# Designing a minibinder for an actinomycete phosphatase-domain protein

The target is a protein from Actinomycetes that contains a tyrosine-specific protein phosphatase domain. Its binding site combines helices and loops, offering aromatic rings, prolines and several charged side chains.

Target sequence: MGRSEWVDTIGWQQMLDEGVATVIDVRTPPEIKRRELDPEATVPREIQRIHLPVEDVDHEPFWQRNAPYPMHPGAYADTMETFGDRVATAITTVRDSWTDGGTVLHCTAGRDRTGLVLGLLLQLPDIPGGPADWAEHERVYASGAYGINEHHRTSPVPHPYESYLPPADFEKELADRLSSYRRFLRQWPGDRVAELLDRHGL

Starting binder, 85 residues: MTVEEKLKQVFFLIMKIYKIGSDDDDDDEQEKKIERLERKLEEAKRLFDEVVEERDDDDDDEININRAALAIKRADDYIRALKNR

Folding the sequences together gives this model.
Amino acid sequence: MGRSEWVDTIGWQQMLDEGVATVIDVRTPPEIKRRELDPEATVPREIQRIHLPVEDVDHEPFWQRNAPYPMHPGAYADTMETFGDRVATAITTVRDSWTDGGTVLHCTAGRDRTGLVLGLLLQLPDIPGGPADWAEHERVYASGAYGINEHHRTSPVPHPYESYLPPADFEKELADRLSSYRRFLRQWPGDRVAELLDRHGL
Amino acid sequence: MTVEEKLKQVFFLIMKIYKIGSDDDDDDEQEKKIERLERKLEEAKRLFDEVVEERDDDDDDEININRAALAIKRADDYIRALKNR
Repeated sequence: MGRSEWVDTIGWQQMLDEGVATVIDVRTPPEIKRRELDPEATVPREIQRIHLPVEDVDHEPFWQRNAPYPMHPGAYADTMETFGDRVATAITTVRDSWTDGGTVLHCTAGRDRTGLVLGLLLQLPDIPGGPADWAEHERVYASGAYGINEHHRTSPVPHPYESYLPPADFEKELADRLSSYRRFLRQWPGDRVAELLDRHGL
Repeated sequence: MTVEEKLKQVFFLIMKIYKIGSDDDDDDEQEKKIERLERKLEEAKRLFDEVVEERDDDDDDEININRAALAIKRADDYIRALKNR
């Protein structure tokens, strides 16, 4: 899901009615702002909100290595090398929140930080229903990519680095992203993800 | 710096412009903030001009060069919008 400030009061109530108990925000602190065009919203008290930034906004060497590409799966290996402890915390927090009900995980775009955390979580052998296959990973990642591309088409405020891509160009870009995402996930089989969690006492 | 390194530095400077520009401030802090943003934009434009002049004929990086040109234009528009608040 993209940034939660896009959700109005009706949308928040729909999330609660569908059984959402927890919303986990993995954005950096400066990204957590209401913008002028964001709808007014009343968030139900029953929904727990947790902020777990997976990136350190002040880590300039990381941003110099990866601008603009932290927004592409090609950067995920470096994200794990640099912020693996933060990613591990986000993974376990999502999983542990399932005892309370449904969970929504989001960043700003709903594609990259969400895809990284959720992708690794779904590699774990002991998740409900067993680890995801590639078709499930592809569908989940692509859903985020389609969502942000539609936002680029309709938003009155342009993104700094990305523009709306018409369908043919979008499918070419998505194929490149999915190829890199699959390559990244192949480096993170479920036992490696489990080892990451154990190493951080999770 | 190589052409690739200059292009990454252009994007890094644009990232800094939006990070600095998104901070809340009062009127006195805004003039200093605008000056910092304009200096970063000027440096990004200078590096981008070098990238355009130094790139290979085949230019395998054309997509990212086009993205950088657009990012510079958008950052310029963004800074102008901040000045007019």

Every structure and outcome here is an in silico prediction rather than a measurement.

At the start, binder helix 1 lays F11, F12, I14, M15 and Y18 across a target surface that includes W63, A67, P68, P160 and Y161, while binder K16 forms a salt bridge with target E60. From helix 3, binder R67 pairs with target E173, and binder R74 meets the target loop spanning P158 to S163. Each variant is made from the running best, initially this starting design, and compared with it.

## Helix 1 and the patch around target W63

Is the binder substitution M15V a favourable change for binding the target?

No, it is predicted to be unfavourable. Binder M15, in helix 1, rests against target W63, A67 and Y161, whereas the valine variant has no reliable placement on the target. Valine is shorter, branches close to the backbone and suits helices less well, so it probably cannot span this patch as methionine does. M15 stays.

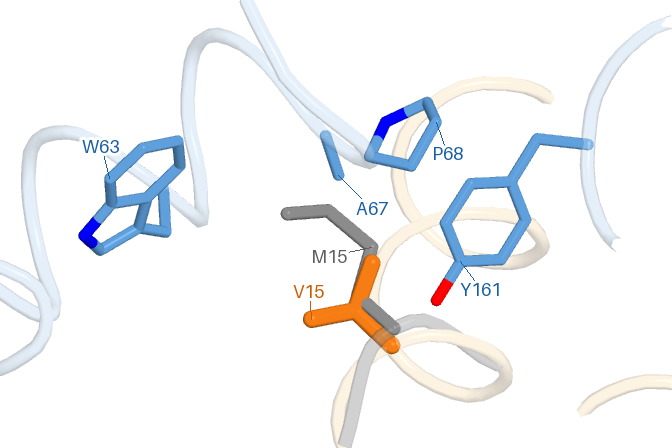
M15V beside target W63, A67, P68 and Y161, with the old side chain in gray, the new one in orange and target residues in blue. Dashes in these pictures mark polar contacts in a single prediction; some don't hold up in repeat predictions, and the text doesn't count them.

Gain, loss or no change from F12I?

A loss in predicted binding. The ring of binder F12, also in helix 1, lies against target E60, W63 and Q64. With isoleucine, the arrangement of the complex is uncertain. Both side chains are hydrophobic, which suggests that the ring's reach or flat shape matters too. The substitution is dropped.

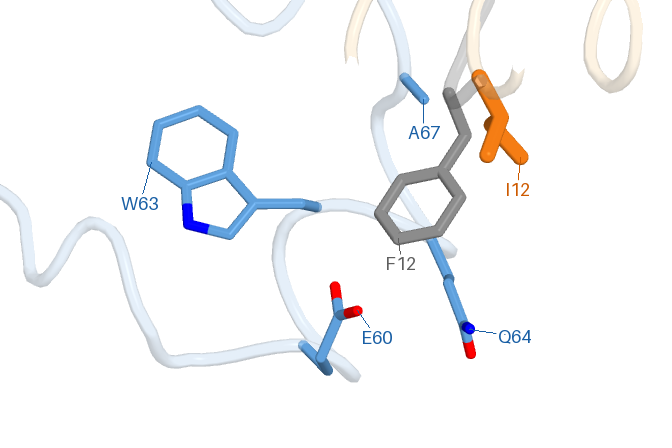
F12I with target E60, W63, Q64 and A67.

Does the F12S variant enhance binding to the target?

No, it reduces modelled binding. Serine yields no dependable bound structure, and it is probably too small to cover the surface that binder F12 occupies on target E60, W63 and Q64. The starting design remains the running best.

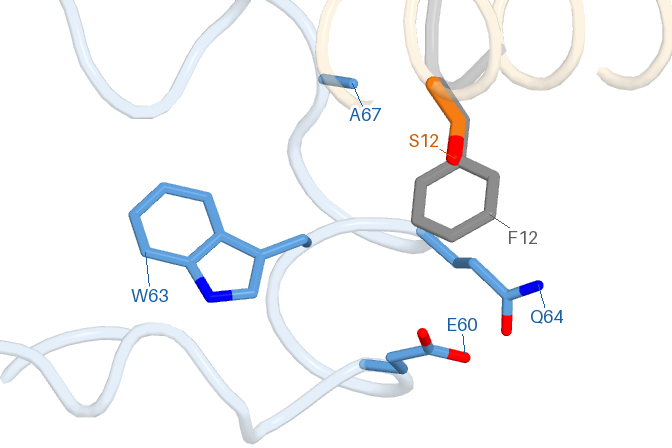
F12S laid onto the earlier design's pose, near target E60, W63, Q64 and A67.

Will the target be bound less tightly after F11Q, F12I, M15L and R67P together?

Yes, less tightly, according to the prediction. Binder F11 normally touches target A67, P68 and Y161, binder F12 and M15 share target W63, and binder R67 pairs with target E173. The variant's contacts cannot be trusted. F12I is already unfavourable alone, glutamine makes a hydrophobic contact polar, and proline may distort helix 3, but their effects cannot be separated. None is kept.

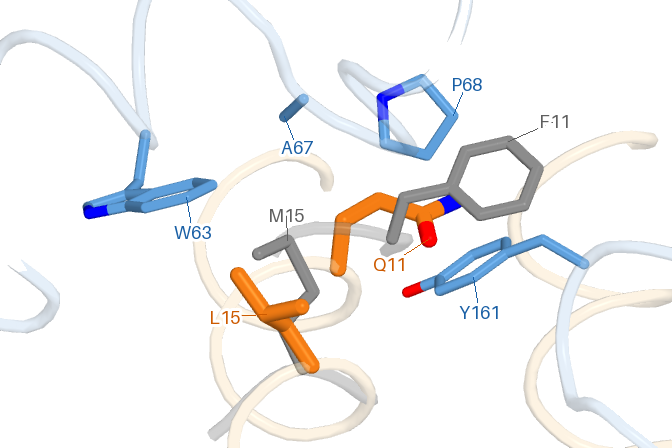
F11Q and M15L with target W63, A67, P68 and Y161.

## Helix 3 and the loop around target Y161

Does the binder bind the target better with L70H?

Yes, it is predicted to bind better. Binder L70, in helix 3, only grazes target S163. Histidine forms a hydrogen bond to the backbone of target H159 and settles against target Y161. Loops often leave backbone groups available, so a ring that can both pack and hydrogen-bond plausibly suits this spot better than leucine. L70H joins the running best.

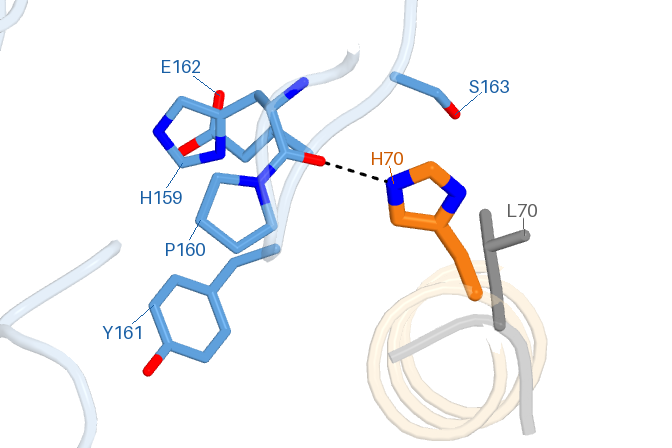
L70H beside target H159, P160, Y161, E162 and S163.

## Along the contact face of helix 1

Is K8L a favourable change for binding the target?

No, it is computed to be strongly unfavourable. Binder K8, early in helix 1, just brushes target R65, and the leucine variant finds no convincing position on the target. So slight an original contact does not explain so large a loss. K8 is retained.

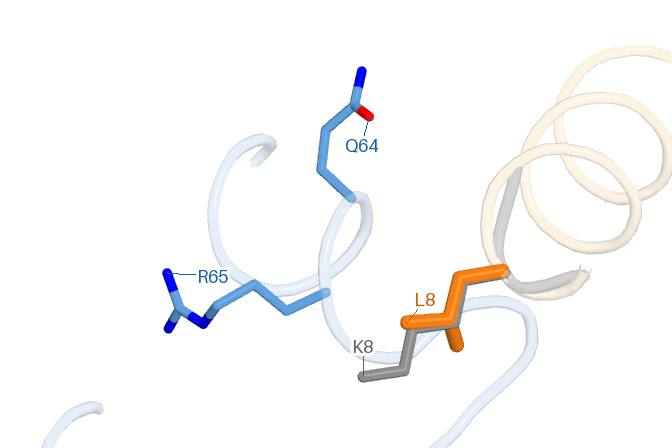
K8L laid onto the earlier design's pose, near target Q64 and R65.

Gain, loss or no change from F12Y with E62H?

A predicted gain. Binder Y12 preserves the packing that F12 has in the running best, against target W63, Q64 and A67, and adds a hydrogen bond to target E60. In helix 3, binder E62 has no lasting contact, while H62 lightly touches target D169 and K172. The tyrosine hydroxyl is an appealing explanation, but this variant does not isolate it. Both substitutions are carried forward.

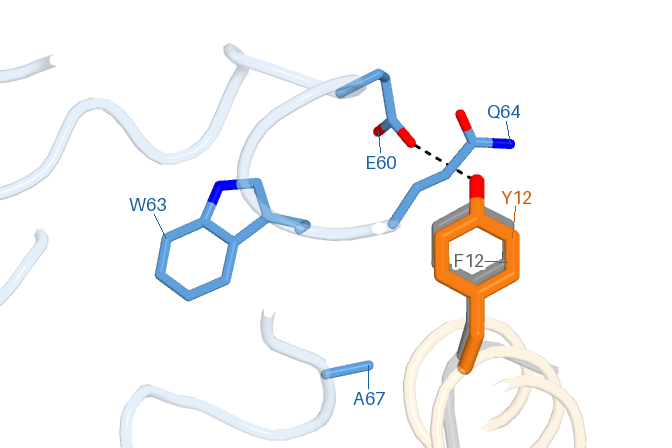
F12Y with target E60, W63, Q64 and A67.

Does K8L enhance binding when the binder carries Y12 and H62?

Yes, here it enhances predicted binding. Where binder K8 skims target R65, L8 makes glancing contact with target Q64, R65 and A67, and binder Y12 gains packing against target E60. Removing a positive charge near an arginine might help, but that applies equally to the earlier K8L variant. The reversal suggests that the effect depends on the rest of the binder, in a way these contacts do not resolve. L8 enters the running best.

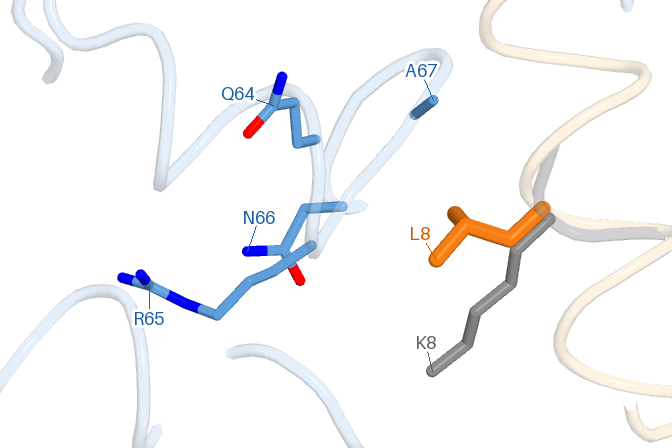
K8L beside target Q64, R65, N66 and A67.

Will the target be bound less tightly after L8W?

Yes, it is expected to be bound far less tightly. Binder L8 sits lightly against target Q64, R65 and A67, and with tryptophan no credible complex emerges. The large, rigid double ring may be hard to accommodate at the end of this target helix. Leucine stays.

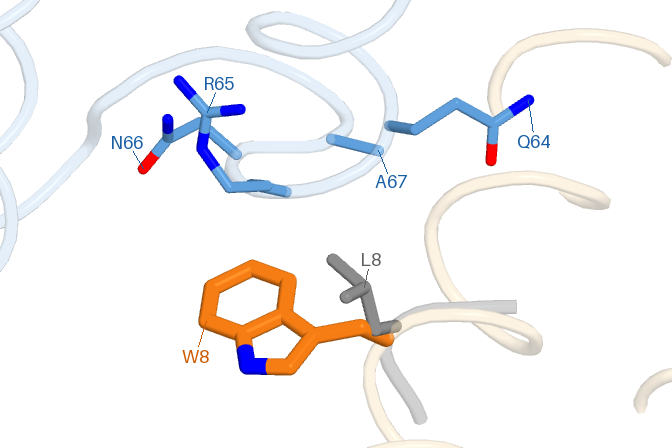
L8W beside target Q64, R65, N66 and A67.

Does the binder bind the target better with I14F?

No, modelled binding is far worse. Binder I14, in helix 1, leans on target Y161, but the phenylalanine variant cannot be placed with confidence. Several binder side chains already gather around that tyrosine, so an extra ring may crowd them. I14 is retained.

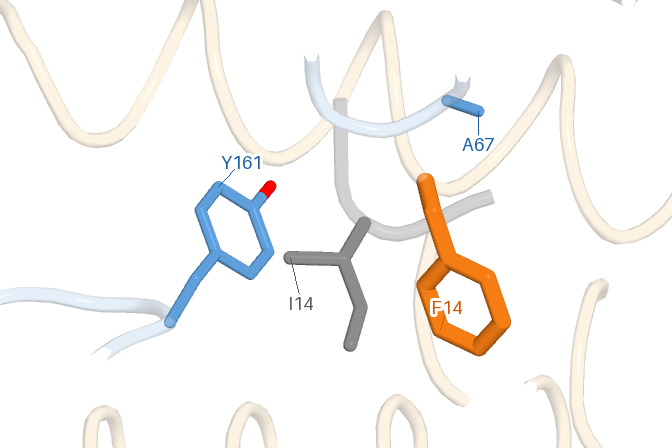
I14F with target A67 and Y161.

Is Y12N a favourable change for binding the target?

No, the prediction is strongly unfavourable. Binder Y12 hydrogen-bonds to target E60 and lies against target E60, Q64 and A67. The variant's binding geometry is unresolved. Asparagine can form hydrogen bonds, but like isoleucine and serine it lacks the broad ring this position seems to need. Y12 stays.

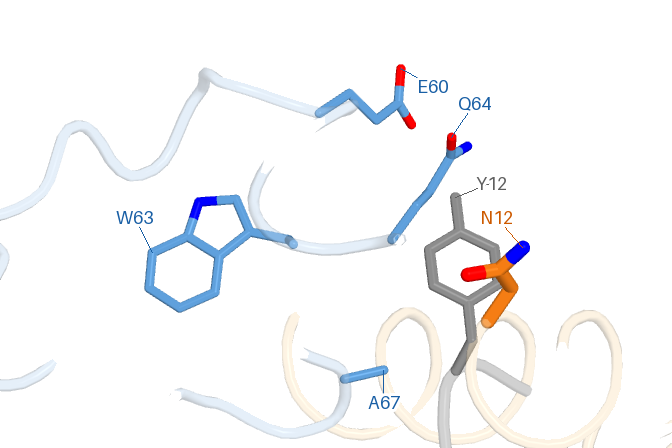
Y12N with target E60, W63, Q64 and A67.

## Across the binder's helices and acidic loop

Gain, loss or no change from Y18F, D59T, A71L and R74S together?

A large predicted loss. In the running best, binder Y18 contacts target P160 and Y161, binder A71 meets target Y161, and binder R74 lies along target P158 and P160. Binder D59, in a loop, has no stable contact. The variant gives no trustworthy complex. Leucine could crowd the target loop and serine could leave its prolines uncovered, but no single substitution can be blamed. All are discarded.

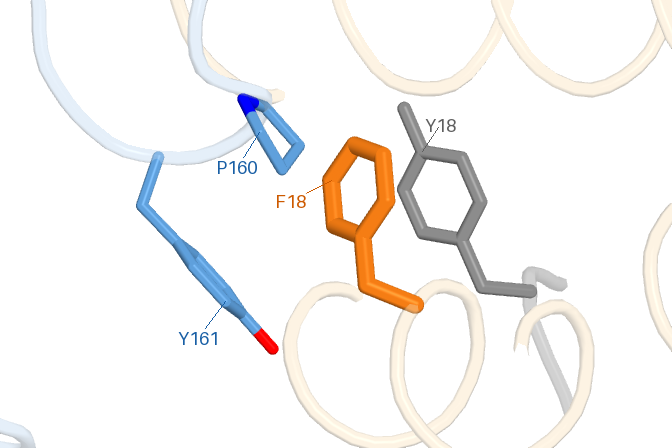
Y18F beside target P160 and Y161.

Does the variant combining I14F, Y18V, I63R and R67K enhance binding?

No, it greatly reduces computed binding, and its placement is uncertain. Beforehand, binder I14 and Y18 both touch target Y161, and binder I63 rests on target E173. Binder R67 packs against target M71 and forms a salt bridge with target E173, despite lying near the like charge of target R177. I14F causes a large loss alone, so this result says little about the other substitutions. The running best is unchanged.

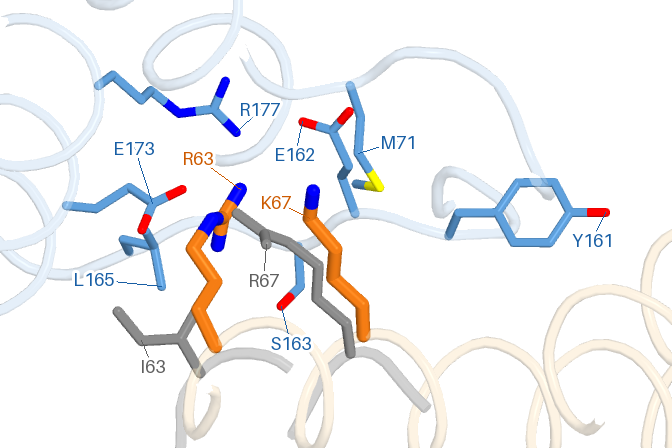
R67K and I63R laid onto the earlier design's pose, with target M71, Y161, E162, S163, L165, E173 and R177.

Will the target be bound less tightly after D60E?

No, about equally tightly in the prediction. Binder position 60 lies in a loop, and neither aspartate nor glutamate makes a persistent contact with the target. Lengthening the side chain while keeping its charge presumably changes little at the interface. The running best keeps D60.

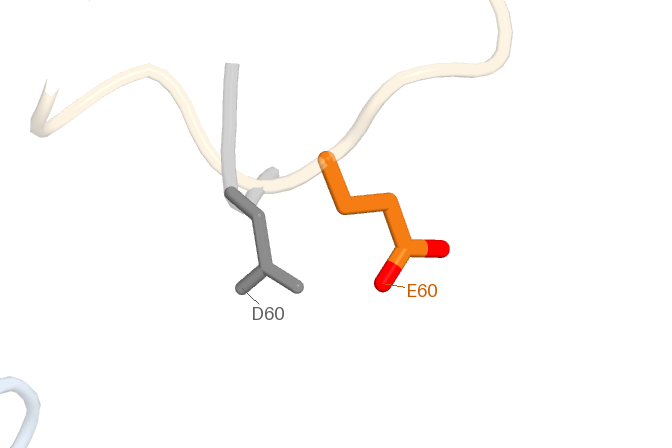
D60E with the old binder laid onto the new pose and no target residue close enough to draw.

Does the binder bind the target better with F11M, Y18N, K19R and R36E?

Yes, predicted binding is better. Binder M11 covers the same target residues as F11, namely A67, P68 and Y161. Binder N18 trades the tyrosine's packing against target P160 and Y161 for a hydrogen bond to Y161. Binder K19 has no consistent contact in the running best, whereas R19 hydrogen-bonds to the backbone of target V57 and lies against target W63. Binder position 36, in helix 2, has no steady partner on the target before or after.

Meanwhile, binder Y12 loses its packing against target E60 but keeps the hydrogen bond, and binder A71 eases off target Y161. The new polar contacts may outweigh the lost packing, although the credit belongs to the set as a whole. All four are carried forward.

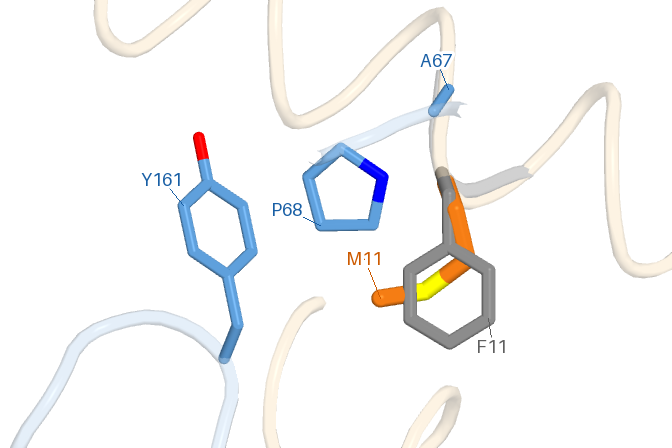
F11M with target A67, P68 and Y161.

Is Y12N with R19M a favourable change for binding the target?

No, it is modelled as highly unfavourable. Binder Y12 and R19 both touch target W63, and they hydrogen-bond to target E60 and the V57 backbone respectively. No reliable structure shows what their replacements do. Methionine cannot donate arginine's side-chain hydrogen bond, but Y12N alone causes a large loss in an earlier design and may suffice here. Neither is kept.

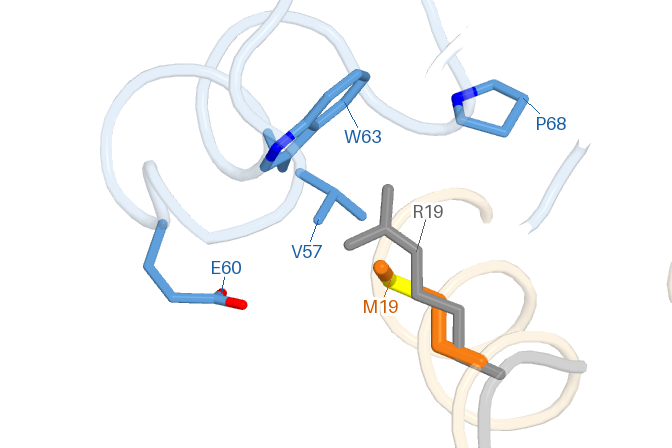
R19M laid onto the earlier design's pose, near target V57, E60, W63 and P68.

Gain, loss or no change from Y12S, R19K, I63V and A71L together?

A large loss in computed binding, with no well-defined complex. Serine removes the ring and long reach with which binder Y12 meets target W63 and E60, and lysine may not sustain binder R19's bond to target V57. In helix 3, binder I63 only skims target L165 and E173, as binder A71 does target P160 and Y161. The earlier serine variant makes position 12 a likely contributor without clearing the others. The running best stands.

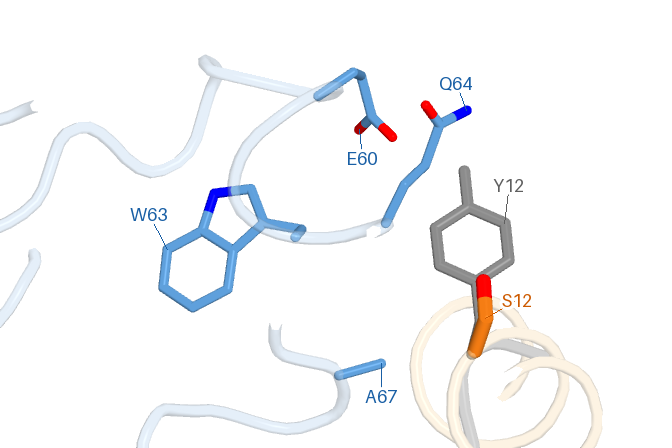
Y12S laid onto the earlier design's pose, near target E60, W63, Q64 and A67.

Does the variant combining L8W, M11W, I14V and R19F enhance binding?

No, it sharply reduces predicted binding. In the running best, binder L8 packs against target R65 and A67, binder M11 and I14 share target Y161, and binder R19 reaches target V57 and W63. Where the variant sits is unclear. Two tryptophans may overfill the face, while valine shortens a contact and phenylalanine removes a hydrogen-bond donor. Only L8W has been tested alone, also with a large loss. None is adopted.

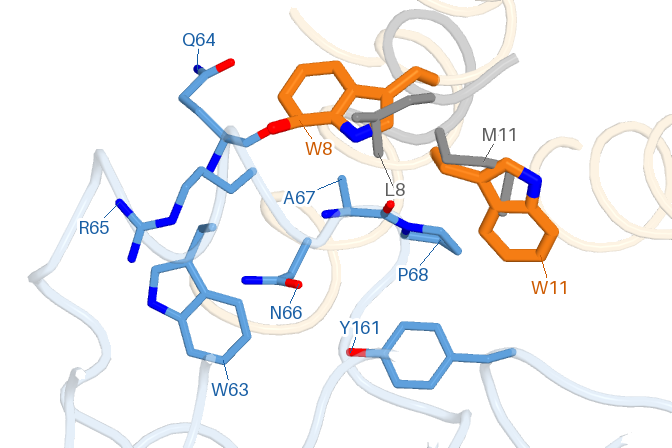
L8W and M11W with target W63, Q64, R65, N66, A67, P68 and Y161.

## The whole interface

The overall best design carries K8L, F11M, F12Y, Y18N, K19R, R36E, E62H and L70H. It is predicted to bind far better than the starting design, and its interface is modelled with confidence.

Final sequence: MTVEEKLLQVMYLIMKINRIGSDDDDDDEQEKKIEELERKLEEAKRLFDEVVEERDDDDDDHININRAAHAIKRADDYIRALKNR

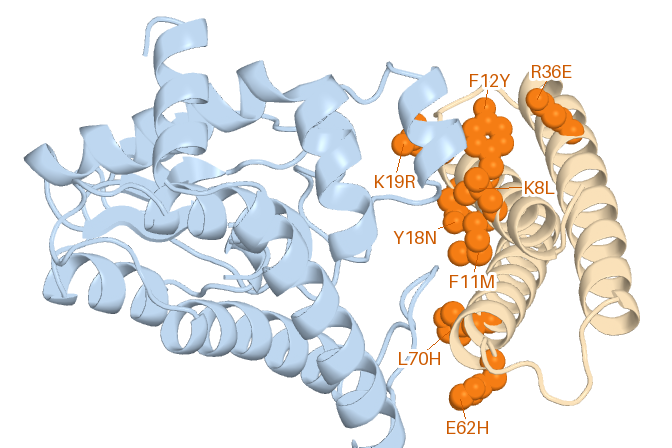
The whole final complex, with the target in pale blue, the binder in pale orange and side chains that differ from the start as orange spheres.

On binder helix 1, the predictions favour a mostly hydrophobic face over target W63, A67, P68 and Y161. Binder position 12 prefers an aromatic ring, with tyrosine also reaching target E60. Around it sit leucine at 8, whose benefit depends on context, methionine at 11 and 15, and isoleucine at 14. Polar contacts border this face: binder K16 with target E60, binder N18 with target Y161, and binder R19 with the target V57 backbone. The support for M11, N18 and R19 comes from a combined variant, and K16 is never varied.

On binder helix 3, the predictions favour histidine at 70, which in the final complex packs along the target loop and hydrogen-bonds to the backbone of target H159 and E162. Binder R67 pairs with target E173, and binder R74 covers target P158 and P160, though neither arginine is tested alone.

The changes to avoid, on these predictions, are replacing the ring at binder position 12 with isoleucine, serine or asparagine, shortening position 15 to valine, and adding aromatic bulk with tryptophan at 8 or phenylalanine at 14.